# Reshaping a nanobody against an Actinomycetaceae acylphosphatase

The nanobody covered a helix on this acylphosphatase and the loops beside it, a surface mixing aromatic and charged side chains with glycine and proline. Every structure and binding effect described here was computed, and none was measured.

Target: MSGDQYLKAVDVVVRGHVQGVGFRYRTMWAADEQGVAGWVRNEYDGSVKIHVEGVEHRVDMFLQTLRRGFPGARVSRLETSRSTPEGLRDFKVVY

Starting nanobody: QVQLQESGGGLVQAGGSLRLSCAASGSITRNPLMGWYRQAPGKQREFVAISFRDLTDYAGSVKGRFTISRDNAKNTVYLQMNSLEPEDTAVYYCNVEARPGYYWGQGTQVTVSA

The two are predicted to dock like this:
Amino acid sequence: MSGDQYLKAVDVVVRGHVQGVGFRYRTMWAADEQGVAGWVRNEYDGSVKIHVEGVEHRVDMFLQTLRRGFPGARVSRLETSRSTPEGLRDFKVVY
Amino acid sequence: QVQLQESGGGLVQAGGSLRLSCAASGSITRNPLMGWYRQAPGKQREFVAISFRDLTDYAGSVKGRFTISRDNAKNTVYLQMNSLEPEDTAVYYCNVEARPGYYWGQGTQVTVSA
């Protein structure tokens, strides 16, 4: 039974050649595939920031997809930290 | 397995237009992410356009000139390229995200002459 006991939230900062290369929309695809919620945003310093939350196993699989990488992007560093669930129901690109 | 077939490349004069097509076949999910990339000689493959559900995005260098579209019934993505410039000369590649990874087509050459 997946429920509240297994909820996980993670904040991610993605560094590298990750803006202007379709990264945010590929992140949205990855979230849709795993059924997790959150948001992704380009940051002024050239990084991409992600908040992801959902069932722990699904969040972990989402993070694995990010570590695999996406075409056209070059991730030099992926910095993760535990976060607090915000109660989100979808995954959005924000600005 | 997923197979990708690009078509529509060719030689065109600057200012002209081309429409690329990429048909995907095989084990494709209902909502595939599909995109276009290009590689000029001596350069890295670069992002051109992406389509996921009803959302699209473009590289800055092609915004306003290129339009990505798709026919979900045929699992086909298109790239309408207008106001072509010599700098658009490249091999254009289709890309599809599918489980467990992503797939590339063989590419189609676009050559824009001055």

Numbering is sequential along each chain, rather than by an antibody scheme. Each candidate was built from and compared with the reference, the best design so far.

## F to Y at position 52, P to G at position 100

Binder F52, in CDR2, lay against target M28, W29 and D32, while P100, in CDR3, grazed target R68. Together the substitutions were predicted to improve binding, and both entered the reference. Y52 kept the packing and added a hydrogen bond to D32, a plausible source of the gain, though G100, with no steady contact, was never tested separately.

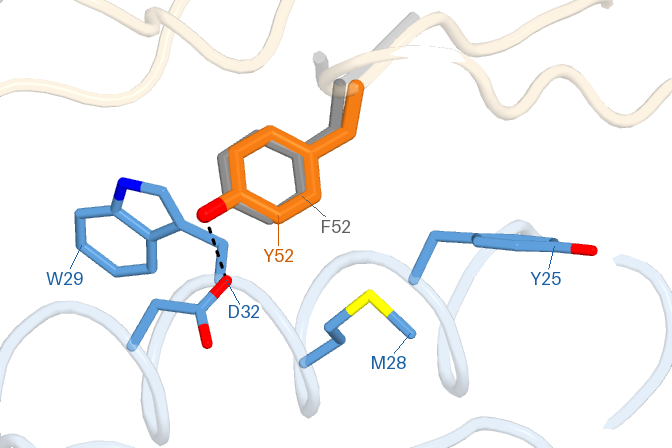
F to Y at position 52 (old side chain gray, new orange), with target Y25, M28, W29 and D32 in blue. Each close-up shows one of several predicted models, with close polar atoms joined by dashes; a bond that most other predictions lack is treated as absent in the text.

## E to R at position 97

In CDR3, E97 formed salt bridges with target R26 and R68 and touched W29. The calculation strongly disfavored arginine, which was dropped. No reliable pose emerged, perhaps because a positive charge now faced the target's arginines.

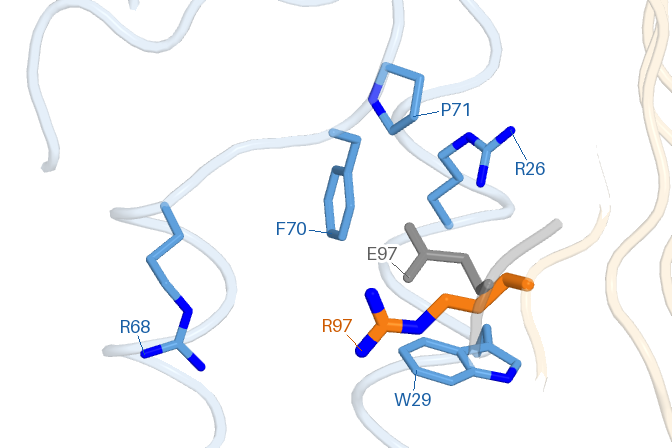
E to R at position 97, with target R26, W29, R68, F70 and P71.

## L to I at position 33, N to Y at position 95

L33, in CDR1, rested on target R26 and W29; N95, in CDR3, hydrogen-bonded to R26 and touched P71. This candidate was predicted to bind much more weakly and was discarded. I33 kept both partners, but Y95 only brushed R26. The missing hydrogen bond may have mattered, as may isoleucine's different branching.

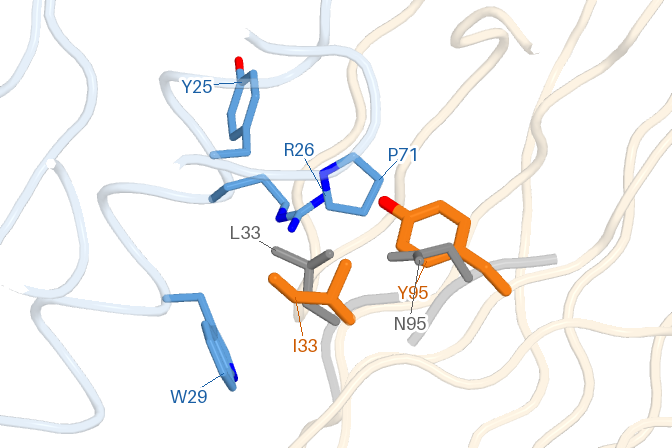
Both substitutions, at positions 33 and 95, with target Y25, R26, W29 and P71.

## L to G at position 55

L55, in CDR2, leaned on target Y25 and M28. Glycine was predicted to stabilize the complex and joined the reference. G55 hardly reached Y25, while binder R53 gained contact with M28, and E97 and Y102 lost target R68. Removing bulk may have let CDR2 settle against the helix.

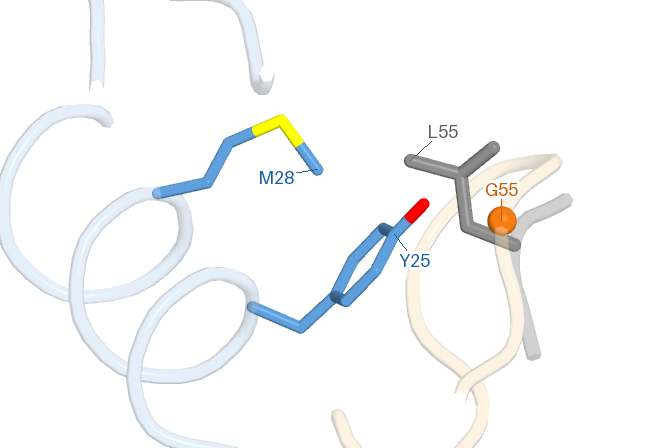
L to G at position 55, with target Y25 and M28.

## A to L at position 98, Y to D at position 102

Within CDR3, A98 had no steady partner and Y102 packed against target P71. The pair was predicted to impair binding severely, so the reference stood. L98 skimmed target W29, D102 scarcely met R26 and P71, and framework Y37 lost its hydrogen bond to the P71 backbone. Losing aromatic cover for the proline was one possible cause.

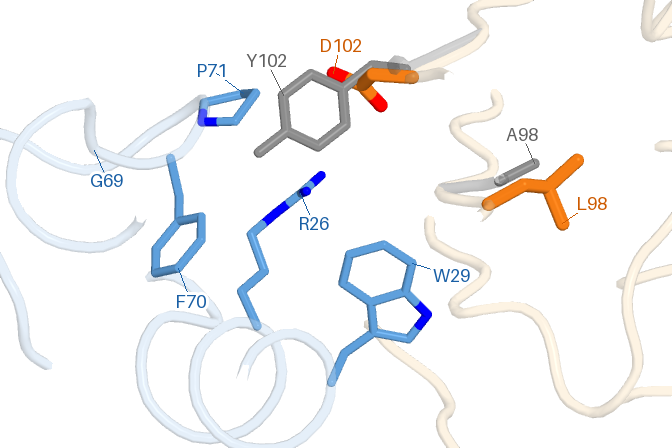
Both substitutions, at positions 98 and 102, with target R26, W29, G69, F70 and P71.

## I to E at position 50, E to Y at position 97

I50, in CDR2, contacted target Y25 and R26; E97 paired with R26 and touched W29. The combination was predicted to weaken binding and was set aside. E50 took over the R26 salt bridge, and Y97 packed against R26, W29 and F70. These contacts did not explain the loss, although burying E50 could have been costly.

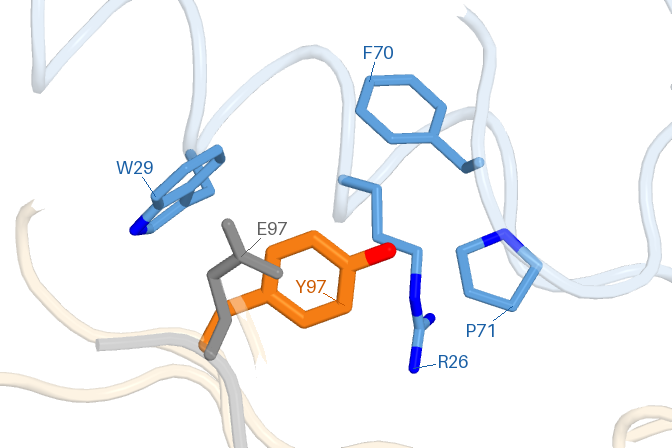
E to Y at position 97, with target R26, W29, F70 and P71.

## R to K at position 53

R53, in CDR2, touched target M28 and formed a salt bridge with D32. Lysine left predicted binding essentially unchanged, and arginine stayed. K53 kept the bridge without the M28 contact, suggesting that charge mattered more than shape.

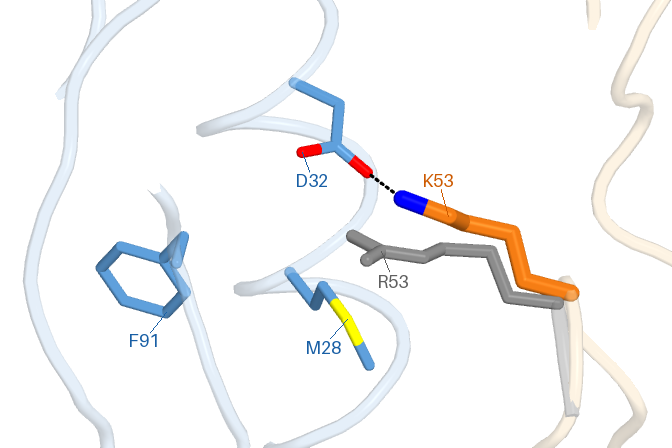
R to K at position 53, with target M28, D32 and F91.

## R to K at position 99

R99, in CDR3, made only glancing contact with target E33. The calculation had no clear preference, so the reference was kept. K99 found no steady partner, consistent with a peripheral position.

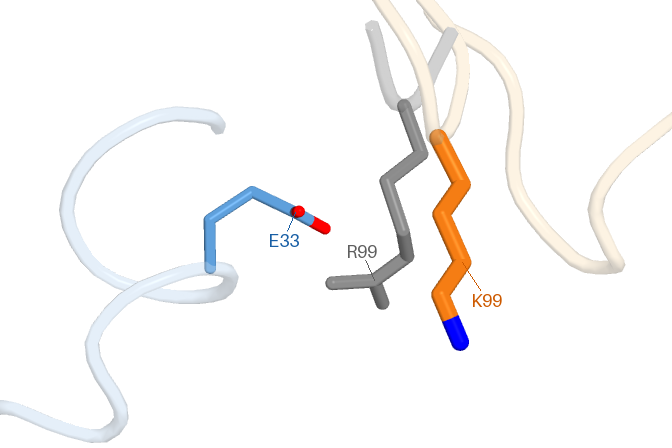
R to K at position 99, with target E33.

## I to Y at position 50, E to G at position 97

I50 still lay on target Y25 and R26, and E97 on R26 and W29. Predicted to bind more tightly, this candidate became the reference. Y50 added packing against G22 and a hydrogen bond to R26, while the G97 backbone hydrogen-bonded to W29. Binder Y102 moved from P71 onto R26 and W29, and the T56 backbone bonded to Y25. Tyrosine may have compensated for the lost salt bridge while glycine made room, but neither substitution was isolated.

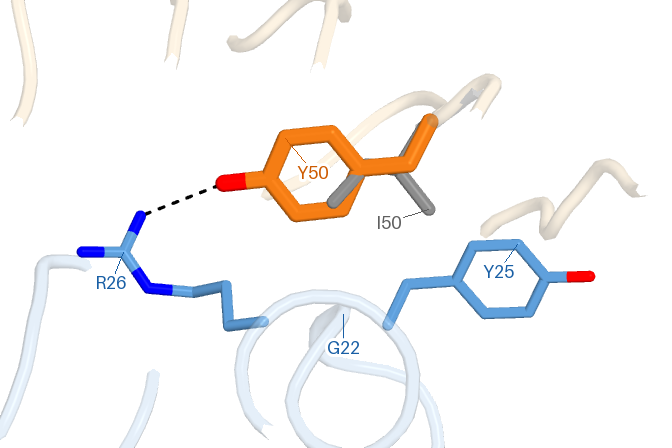
I to Y at position 50, with target G22, Y25 and R26.

## G to Y at position 97

G97 held target W29 through its backbone. Tyrosine was predicted to destabilize the complex and was not kept. Y97 preserved that bond and added another to R26, but packed against R26 and W29 while binder Y102 lost both. The ring probably displaced a better-placed neighbor.

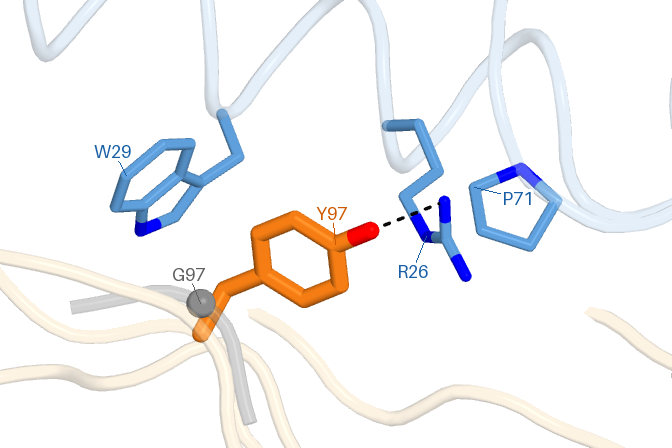
G to Y at position 97, with target R26, W29 and P71.

## L to M at position 33, D to F at position 57

L33 packed against target R26 and W29; D57, in CDR2, bridged to R24 and touched Y25. The calculation heavily disfavored this candidate, leaving the reference unchanged. M33 additionally reached Y25, and F57 lay on Y25 and M28. The R24 salt bridge and binder T56's bond to Y25 disappeared, and extra hydrophobic contact apparently could not compensate.

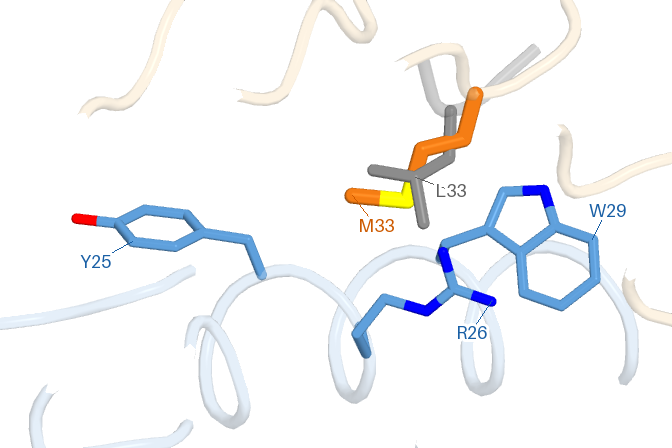
L to M at position 33, with target Y25, R26 and W29.

## Y to R at position 52, T to F at position 56

Y52 spanned target Y25, M28, W29 and D32, hydrogen-bonding to the last; T56, also in CDR2, bonded to Y25 through its backbone. The substitutions were predicted to weaken binding sharply and were abandoned. The binder could not be placed with confidence, so lost aromatic packing and added bulk both remained possible causes.

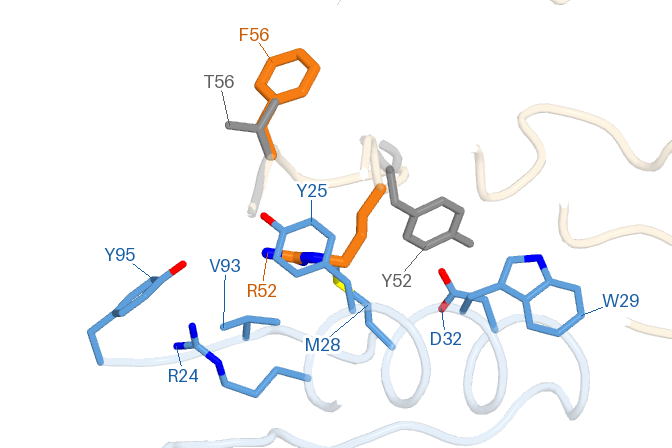
Both substitutions, at positions 52 and 56, laid onto the reference pose with target residues including Y25, M28, W29 and D32.

## L to D at position 33

L33 sat against target R26 and W29. Aspartate was predicted to destabilize the complex greatly, and leucine remained. No dependable pose was found. Despite the nearby arginine, this site probably needed a nonpolar surface against the tryptophan.

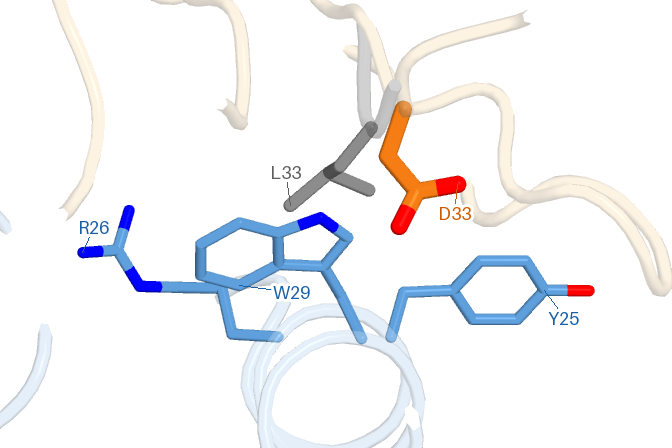
L to D at position 33, laid onto the reference pose with target Y25, R26 and W29.

## Y to R at position 50, G to L at position 101

Y50 covered target G22, Y25 and R26 and hydrogen-bonded to R26; G101, in CDR3, barely met W29. This candidate was predicted to bind far more weakly and went no further. Its placement was uncertain, though R50 might have repelled R26, or L101 strained the loop.

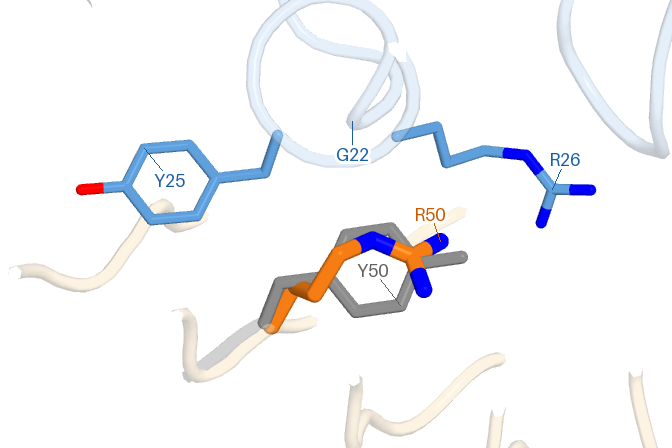
Y to R at position 50, laid onto the reference pose with target G22, Y25 and R26.

## N to I at position 31, D to M at position 57

N31, in CDR1, brushed target W29, and D57 engaged R24 and Y25. The pair was predicted to impair binding substantially and was rejected. I31 had no steady contact, M57 touched R24 and Y25 without a salt bridge, and binder G97 lost its bond to W29. As with phenylalanine, removing the charge at 57 was a likely contributor.

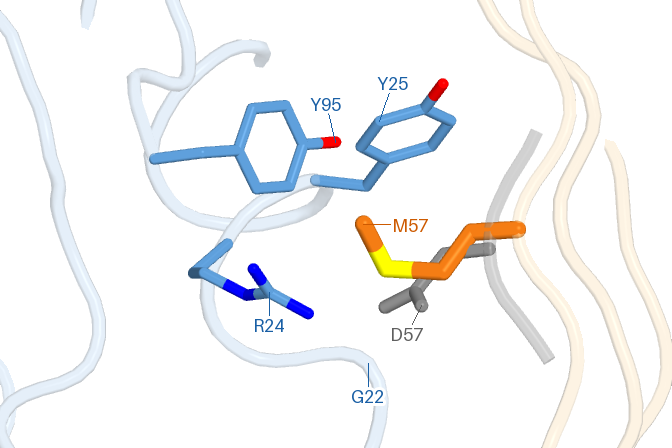
D to M at position 57, with target G22, R24, Y25 and Y95.

## G to A at position 55, A to E at position 98

G55 and A98 lightly touched target Y25 and W29, respectively. These substitutions were strongly disfavored by the calculation, and neither was adopted. A55 packed against Y25, which binder Y50 and Y52 both lost, while E98 grazed target W29 and E33. Even a methyl group may have crowded CDR2, though E98 also brought like charges together.

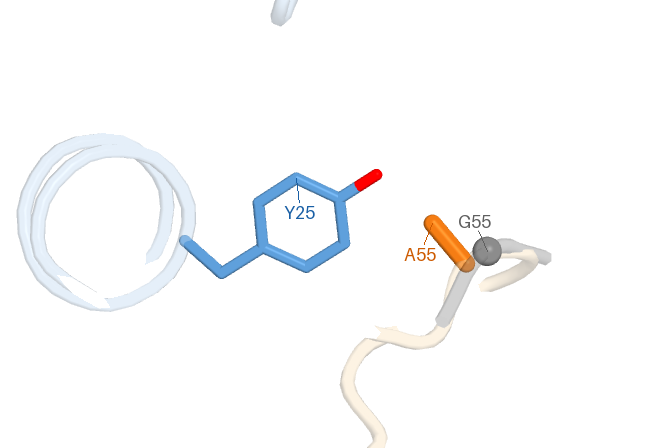
G to A at position 55, with target Y25.

## What this target wants from a binder

The best design carried Y50, Y52, G55, G97 and G100, and was predicted to bind much more tightly than the starting nanobody, with a confidently modelled interface.

Final nanobody: QVQLQESGGGLVQAGGSLRLSCAASGSITRNPLMGWYRQAPGKQREFVAYSYRDGTDYAGSVKGRFTISRDNAKNTVYLQMNSLEPEDTAVYYCNVGARGGYYWGQGTQVTVSA

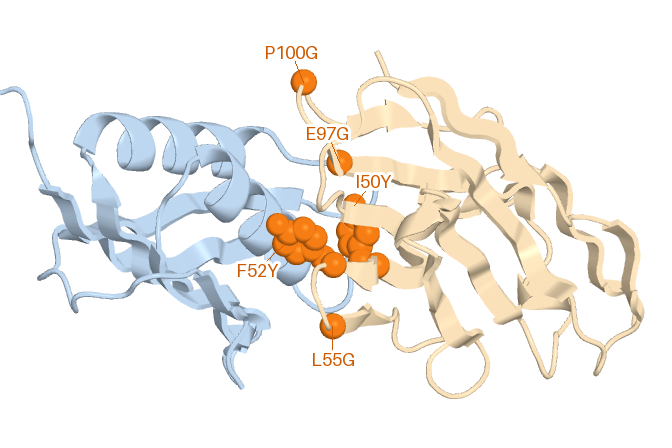
The final complex, with the target pale blue, the binder pale orange and side chains differing from the start as orange spheres.

The predictions favored surrounding target R26 and W29 with uncharged residues: L33 and Y102 for packing, Y37, Y50 and N95 for hydrogen bonds to R26, and the G97 backbone for one to W29. Y52 suited the helix by combining a ring with a hydroxyl for target D32. Charge appeared useful at the flanks, with D57 facing target R24 and arginine or lysine at 53 facing D32. Framework F47 covered target V21 and G22, while Y37, R45 and W104 covered P71.

The calculation favored glycine at 55 and 97, and disfavored charge at 33 and arginine or tyrosine at 97. Candidates with charge at 50, hydrophobic residues at 57 or larger residues at 98 also fared poorly, although each carried a second substitution.